Sequence changes in a minibinder against a Pseudomonas DUF3509 protein

The target was a DUF3509 domain-containing protein from Pseudomonas.

Target sequence: MDNPFKYLSDAFKDDFEVRFVIERMDGSLVLVLSDNERVKVRRALSGDQLGDPDRLEQIVQSIRFGLAIDSGDGLSGLDRLSAEGLHRAG

Starting binder sequence: SKLRNMVSKVLKDSDASIDVMINYLFLKIKKEFFSSESKKELFSKLSKELWKKNLEKLKKEYKKKSEKEMEKVLVKAFEEIIEEVKNN

The two are predicted to dock like this:
């Protein structure tokens, strides 16, 4: 992946403030997504994950799934996420 | 060059801070320019020493410079380290 930072920022910037934090000088980082100055997601990403577009896409989908569960409080969030995936039915 | 192209792509329209981008470049350069474990270790040592000493100055300069100007700074710094590793 030539620019994982732009990819990750573009994936979440519409809904969150996107920040990247380093804890070690090894190519890894921590992705931090904040809403109204409150941290909603903190996800550690390895340098190998950052370099792989397929793994980054899977990570973005995993984070979005987790956010949907949190906002919908469990099964409610899953049902709403499924409905949004089929929103063309309306 | 290969190095310049790599640096240019990481810097382009990036919302990441310069230290995050340098951290990622460090990994990419280590993997792409060296196969010997001893040279990878030397590159790591020299890179960490350089950036430890200069990172705060680079953070200040990054806010003042264009992407193209910062590209030249990073390329020059990494080229010097790469050449030192190759010569040892």
């Amino acid at each position: 992946m030539d620019n994982p930072f732009k990819y990750l920022s573009d994936a979440f910037k519409d809904d969150f403030e996107v920040r990247f934090v380093i804890e070690r000088m090894d190519g890894s980082l921590v992705l931090v997504l904040s809403d109204n100055e409150r941290v909603k997601v903190r996800r550690a990403l390895s340098g190998d994950q950052l370099g792989d577009p397929d793994r980054l896409e899977q990570i973005v989908q995993s984070i979005r799934f987790g956010l949907a569960i949190d906002s919908g409080d469990g099964l409610s969030g899953l049902d709403r996420l499924s409905a949004e995936g089929l929103h063309r039915a309306g | 060059s290969k190095l310049r192209n790599m640096v240019s792509k990481v810097l382009k329209d990036s919302d990441a801070s310069i230290d995050v981008m340098i951290n990622y470049l460090f990994l990419k350069i280590k993997k792409e320019f060296f196969s010997s474990e001893s040279k990878k270790e030397l590159f790591s040592k020299l890179s960490k020493e350089l950036w430890k000493k200069n990172l705060e100055k680079l953070k200040k300069e990054y806010k003042k410079k264009s992407e193209k100007e910062m590209e030249k700074v990073l390329v020059k710094a990494f080229e010097e380290i790469i050449e030192e590793v190759k010569n040892n």

The effect of each substitution was inferred from a predicted complex, so structures and outcomes alike were computed rather than measured.

Round 1 made p.Ala16Val in a binder loop, where alanine rested against the target's Phe5 and Phe20. Predicted affinity fell, and the starting design remained the parent, the best design so far and the basis for the next round. The variant could not be placed reliably on the target. The space beside those aromatic rings may have been too tight for a branched side chain.

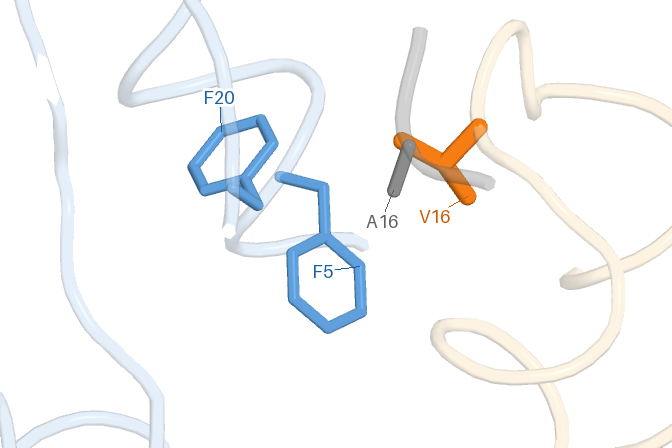
The p.Ala16Val substitution beside target Phe5 and Phe20, with the old side chain in gray, the new one in orange and target residues in blue. Each close-up shows one of several predicted models, with close polar atoms joined by dashes; some don't hold up in repeat predictions, and the text doesn't count them.

Round 2 tried p.Leu27Asp in the binder's second helix, where leucine lay against target Gly27 and Gly47. Predicted affinity rose sharply, and the variant became the parent. The aspartate contacted target Asp26 and Gly27, while binder Lys48 gained a hydrogen bond to the backbone of target Met25. A short polar side chain may have suited this target loop better than leucine did. Charge offered no obvious explanation, since the new carboxylate sat near the similarly negative target Asp48.

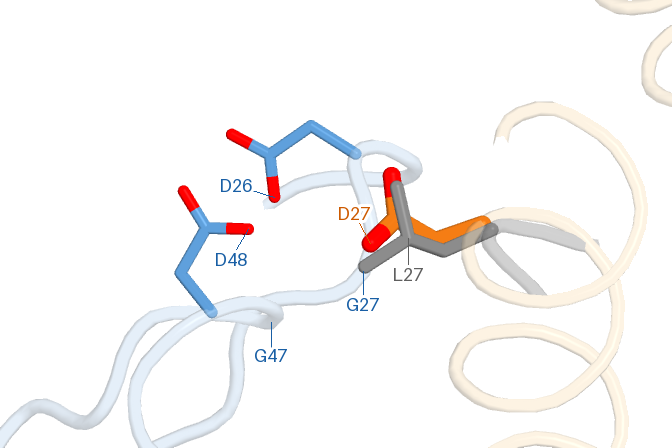
The p.Leu27Asp substitution with target Asp26, Gly27, Gly47 and Asp48.

Round 3 combined p.Val10Glu + p.Lys12Gln + p.Asp27Leu. In the parent, Val10 of the first helix touched target Phe5, the loop residue Lys12 made a backbone hydrogen bond with target Asn3, and Asp27 met target Asp26 and Gly27. The result was a far poorer predicted binder and was discarded. No dependable binding arrangement emerged. Restoring leucine and putting a charge against an aromatic ring were both plausible costs, but the three substitutions could not be judged separately.

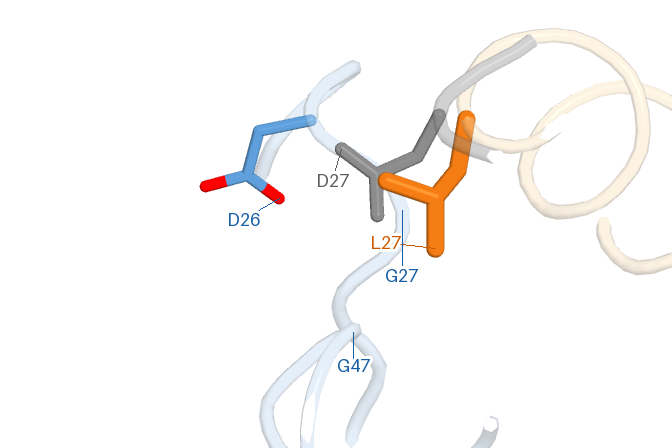
The p.Asp27Leu substitution with target Asp26, Gly27 and Gly47.

Round 4 introduced p.Val20Phe in the second helix, where valine nestled among target Phe5, Phe20 and Ile22. Predicted affinity was much lower than the parent's, and the modelled complex was too uncertain to yield contacts. Phenylalanine kept the hydrophobic character of the position, so its bulk was the likelier problem.

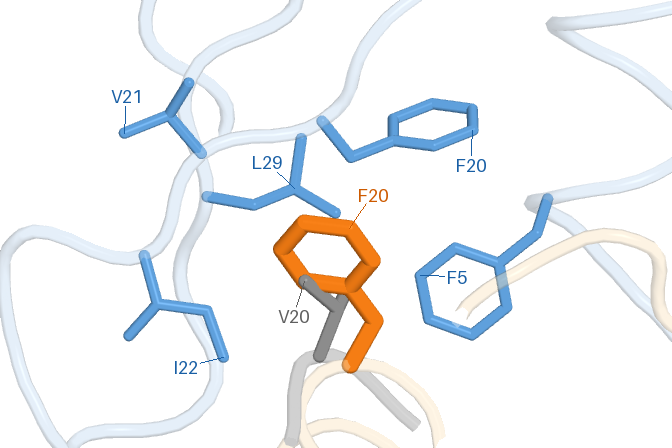
The p.Val20Phe substitution among target Phe5, Phe20, Val21, Ile22 and Leu29.

Round 5 made p.Lys28Arg, further along the same helix. The lysine formed a hydrogen bond to the backbone of target Met1 and a salt bridge with target Asp2. Predicted affinity rose, and the substitution was carried forward. Yet the arginine only grazed target Met1 and kept neither interaction, so the contacts did not explain the gain.

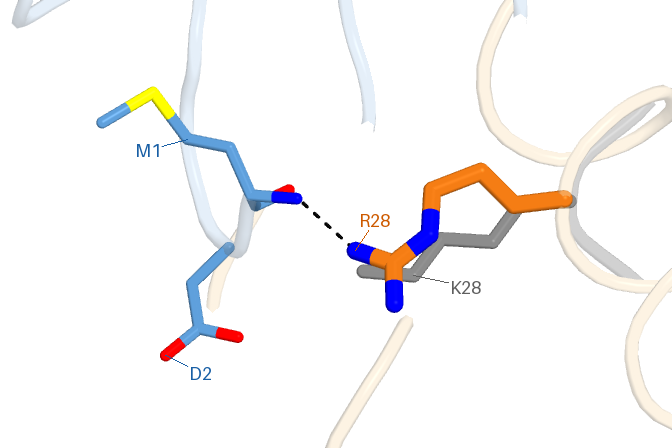
The p.Lys28Arg substitution near target Met1 and Asp2.

Round 6 tested p.Lys31Tyr, replacing a second-helix lysine that formed a salt bridge with target Asp48. Predicted affinity fell steeply, and the parent was kept. Tyrosine found no lasting partner on the target. Binder Arg28 paired with target Asp48 instead, apparently without making up the loss, which suggested that a positive charge was most useful when supplied from position 31.

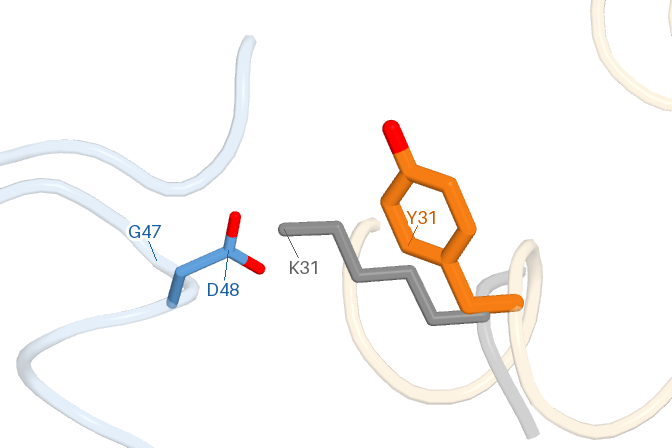
The p.Lys31Tyr substitution with target Gly47 and Asp48.

In round 7, p.Phe26Leu altered a second-helix residue that leaned on target Met25 and Asp26. Predicted affinity was essentially unchanged, and the parent retained phenylalanine. Leucine still reached target Met25, though not Asp26. Hydrophobic contact with the methionine may have been most of what this position contributed.

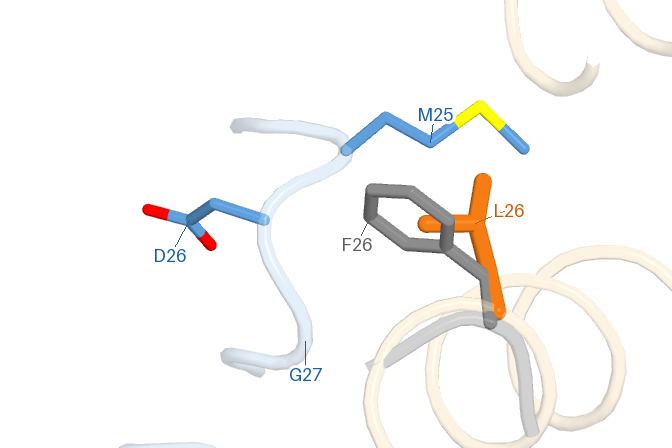
The p.Phe26Leu substitution with target Met25, Asp26 and Gly27.

Round 8 brought p.Arg28Trp, at the arginine that just brushed target Met1. This variant was a much poorer predicted binder. Tryptophan made no consistent contact with the target, and binder Tyr24 lost its hydrogen bond to the backbone of target Met1. The large ring may have disturbed this neighbour one helical turn away, which is one way a residue can matter while hardly touching the target.

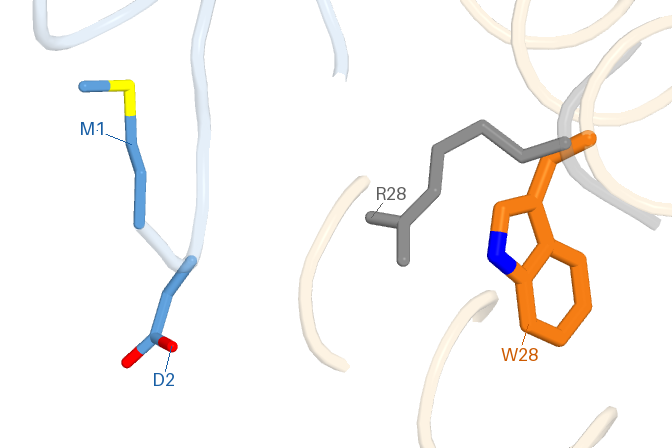
The p.Arg28Trp substitution near target Met1 and Asp2.

Round 9 made p.Val10Tyr, where the first-helix valine sat against target Phe5. Predicted affinity dropped far below the parent's, and the binder had no trustworthy placement. Aromatic rings often pack well together, but there was probably too little room here for tyrosine.

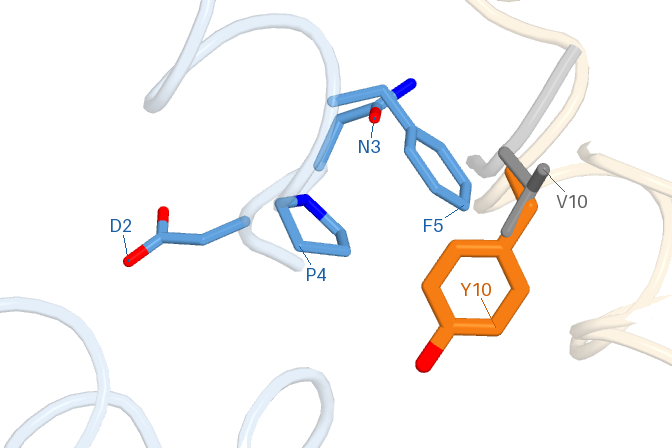
The p.Val10Tyr substitution with target Asp2, Asn3, Pro4 and Phe5.

Round 10 joined p.Lys9Ser + p.Val10Met + p.Arg28Lys. Binder Lys9, in the first helix, lay along target Asp2, formed a salt bridge with it and made a backbone hydrogen bond with target Asn3. Binder Val10 contacted target Phe5, and binder Arg28 skimmed target Met1. Predicted affinity was far lower, so none of the three was retained. Serine still touched target Asp2 but lacked the salt bridge and hydrogen bond, while methionine and lysine kept their predecessors' contacts. The lost polar interactions were a plausible cause, although the round also undid the gain at position 28 and lengthened the side chain at position 10.

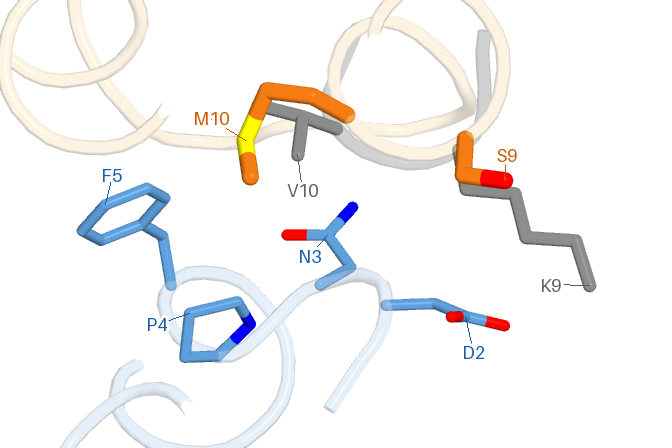
The p.Lys9Ser + p.Val10Met substitutions with target Asp2, Asn3, Pro4 and Phe5.

Round 11 combined p.Val20Ala + p.Leu50Trp + p.Trp51Tyr. Binder Val20 touched target Phe5, Phe20 and Ile22. In the binder's third helix, Leu50 had no persistent target contact and Trp51 rested on target Met25. The variant was a better predicted binder, and all three substitutions passed into the parent. Alanine kept target Phe5 and Ile22, tyrosine kept target Met25, and the new tryptophan stayed off the interface. Elsewhere, binder Asp19 lost contact with target Ile22, and binder Asp27 was no longer close to target Asp48. A small shift of the helix may have eased that repulsion, but no single substitution could be credited.

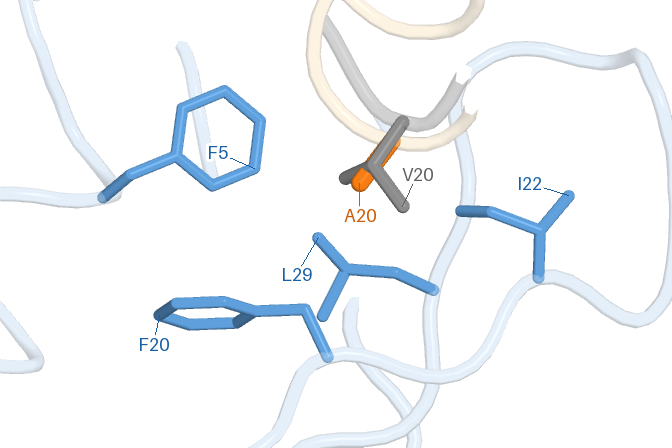
The p.Val20Ala substitution among target Phe5, Phe20, Ile22 and Leu29.

Round 12 tried p.Asn23Thr + p.Asp27Leu + p.Lys48Asn. Asn23, in the binder's second helix, fitted against target Ile22, Met25 and Gly27 and hydrogen-bonded to the backbone of target Asp26, Gly27 and Ser28. Binder Asp27 touched target Gly27, and Lys48 of the third helix touched target Met25. Predicted affinity fell heavily, leaving no reliable complex to inspect. An asparagine amide can both donate and accept hydrogen bonds, and the shorter threonine probably could not reproduce its geometry. The previously unfavorable leucine, or the change at position 48, could also have been responsible.

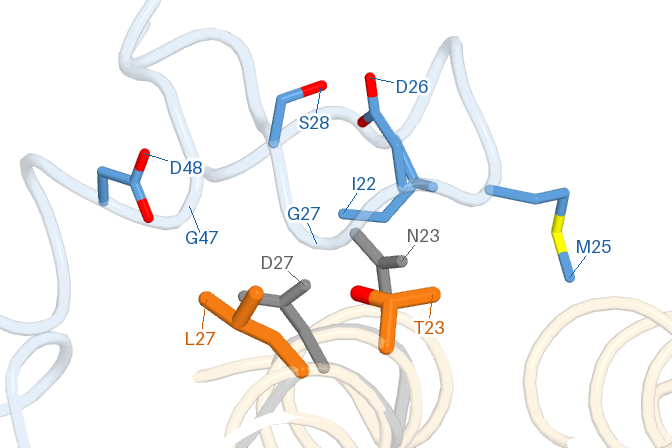
The p.Asn23Thr + p.Asp27Leu substitutions with target Ile22, Met25 through Ser28, Gly47 and Asp48.

Round 13 made p.Asp27Met + p.Arg28Glu + p.Tyr51Phe. In the parent, the aspartate met target Gly27, the arginine now lightly touched target Gly51, and the tyrosine lay on target Met25. Predicted affinity was much lower, and the parent stood. Methionine made only glancing contact with target Asp26, Gly27, Gly47 and Asp48, while the other two positions kept their partners. Losing the aspartate or reversing a charge near acidic target residues might have hurt, but neither effect was isolated.

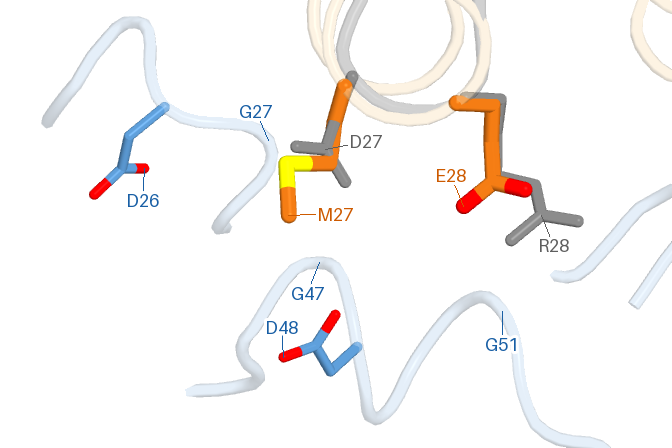
The p.Asp27Met + p.Arg28Glu substitutions with target Asp26, Gly27, Gly47, Asp48 and Gly51.

Round 14 applied p.Asp27Gly alone, removing the side chain that contacted target Gly27. A far poorer predicted binder resulted. The glycine scarcely reached target Gly27, although binder Asn23 gained a hydrogen bond to the backbone of target Arg24. Glycine may have left a gap and loosened the helix. Together with round 2, this suggested that aspartate offered more than simply being smaller than leucine.

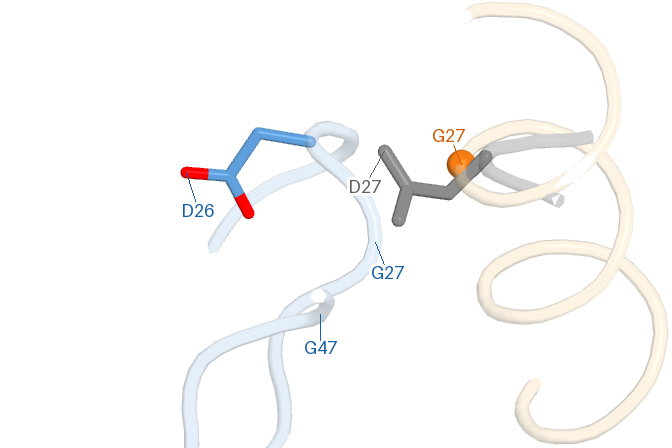
The p.Asp27Gly substitution with target Asp26, Gly27 and Gly47.

Round 15 tested p.Asn23Ser + p.Asp27Thr + p.Lys48Met. The asparagine hydrogen-bonded to the target backbone from Asp26 to Ser28, the aspartate adjoined target Gly27, and the lysine lay against target Met25. Predicted affinity fell a long way, and the binder's position on the target was uncertain. As in round 12, a small hydroxyl side chain may have been a weak replacement for the amide, though the same two other positions had changed alongside it.

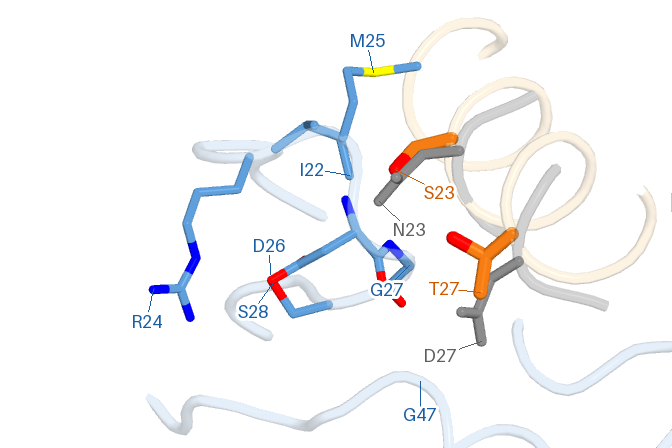
The p.Asn23Ser + p.Asp27Thr substitutions with target Ile22, Arg24 through Ser28 and Gly47.

Round 16 introduced p.Ala20Phe, where alanine contacted target Phe5 and Ile22. Predicted affinity was far lower than the parent's. The ring reached target Phe5, Phe20, Val21 and Ile22, and binder Asp19 regained target Ile22. However, binder Asp15 lost its hydrogen bond to target Ser9, and binder Asp27 was again near the like charge of target Asp48. In keeping with round 4, the bulk probably displaced the binder, adding local contacts at the expense of the wider fit.

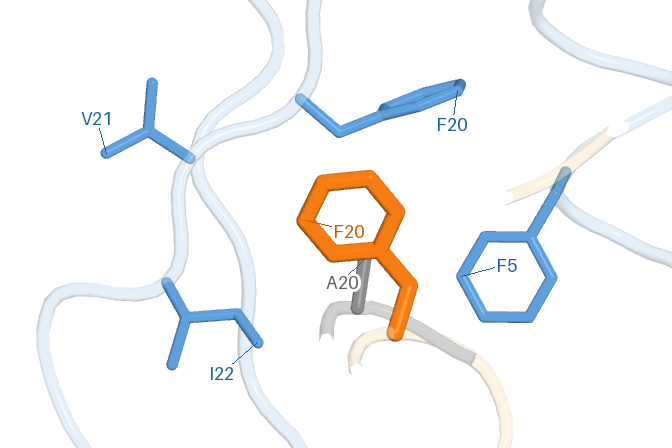
The p.Ala20Phe substitution among target Phe5, Phe20, Val21 and Ile22.

Round 17 made p.Val10Lys, at the valine that touched target Phe5 and now also made a backbone hydrogen bond with target Asn3. Predicted affinity fell sharply, and the variant, which had no credible binding arrangement, was dropped. A long, charged side chain probably suited this snug hydrophobic spot poorly, consistent with the other larger replacements tried there.

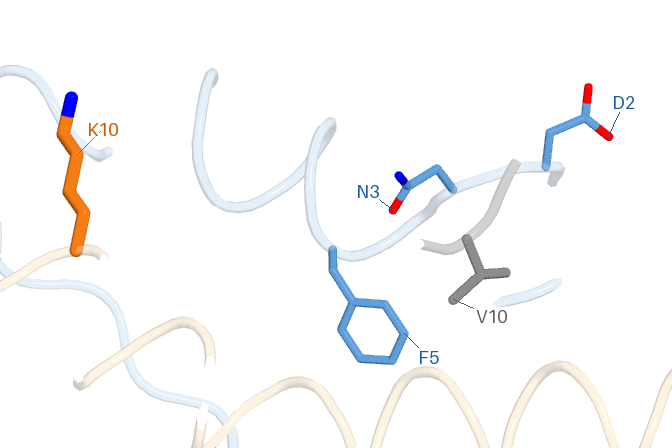
The p.Val10Lys variant laid onto the parent's pose, with target Asp2, Asn3 and Phe5.

The best design overall came from round 11. It carried p.Val20Ala + p.Leu27Asp + p.Lys28Arg + p.Leu50Trp + p.Trp51Tyr and was a far better predicted binder than the starting design, with a confidently modelled interface.

Final binder sequence: SKLRNMVSKVLKDSDASIDAMINYLFDRIKKEFFSSESKKELFSKLSKEWYKKNLEKLKKEYKKKSEKEMEKVLVKAFEEIIEEVKNN

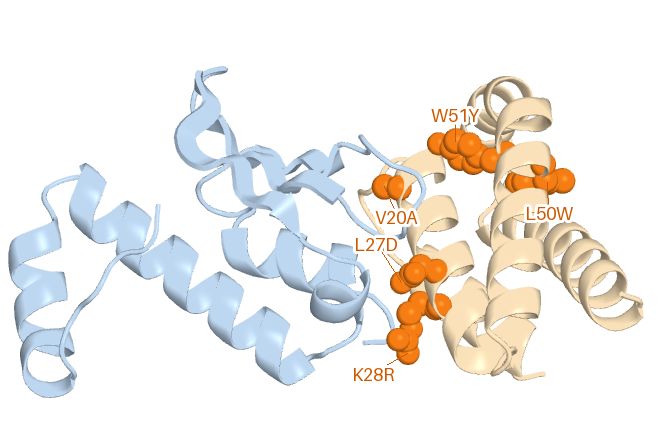
The whole final complex, with the target in pale blue, the binder in pale orange and side chains that differ from the start as orange spheres.

For this target, the predictions favored compact hydrophobic side chains around its Phe5, Phe20 and Ile22: valine at binder position 10, alanine at 16, and alanine or valine at 20. Binder Met21 and Tyr24 also lay against target Phe5 but were never varied. At the target loop from Met25 to Ser28, they favored aspartate at binder position 27 and probably the hydrogen-bonding asparagine at 23, which was never changed alone. Contact with target Met25 seemed more forgiving, accepting phenylalanine or leucine at binder position 26 and tryptophan or tyrosine at 51, alongside binder Lys48.

The predictions also favored positive binder residues near the target's acidic ones: Lys31 opposite target Asp48, probably Lys9 opposite target Asp2, and Arg28, for reasons the contacts left open. The changes to avoid were added bulk at binder positions 10, 16 and 20, a charge at 10, leucine or glycine at 27, and aromatic replacements for the basic residues at 28 and 31.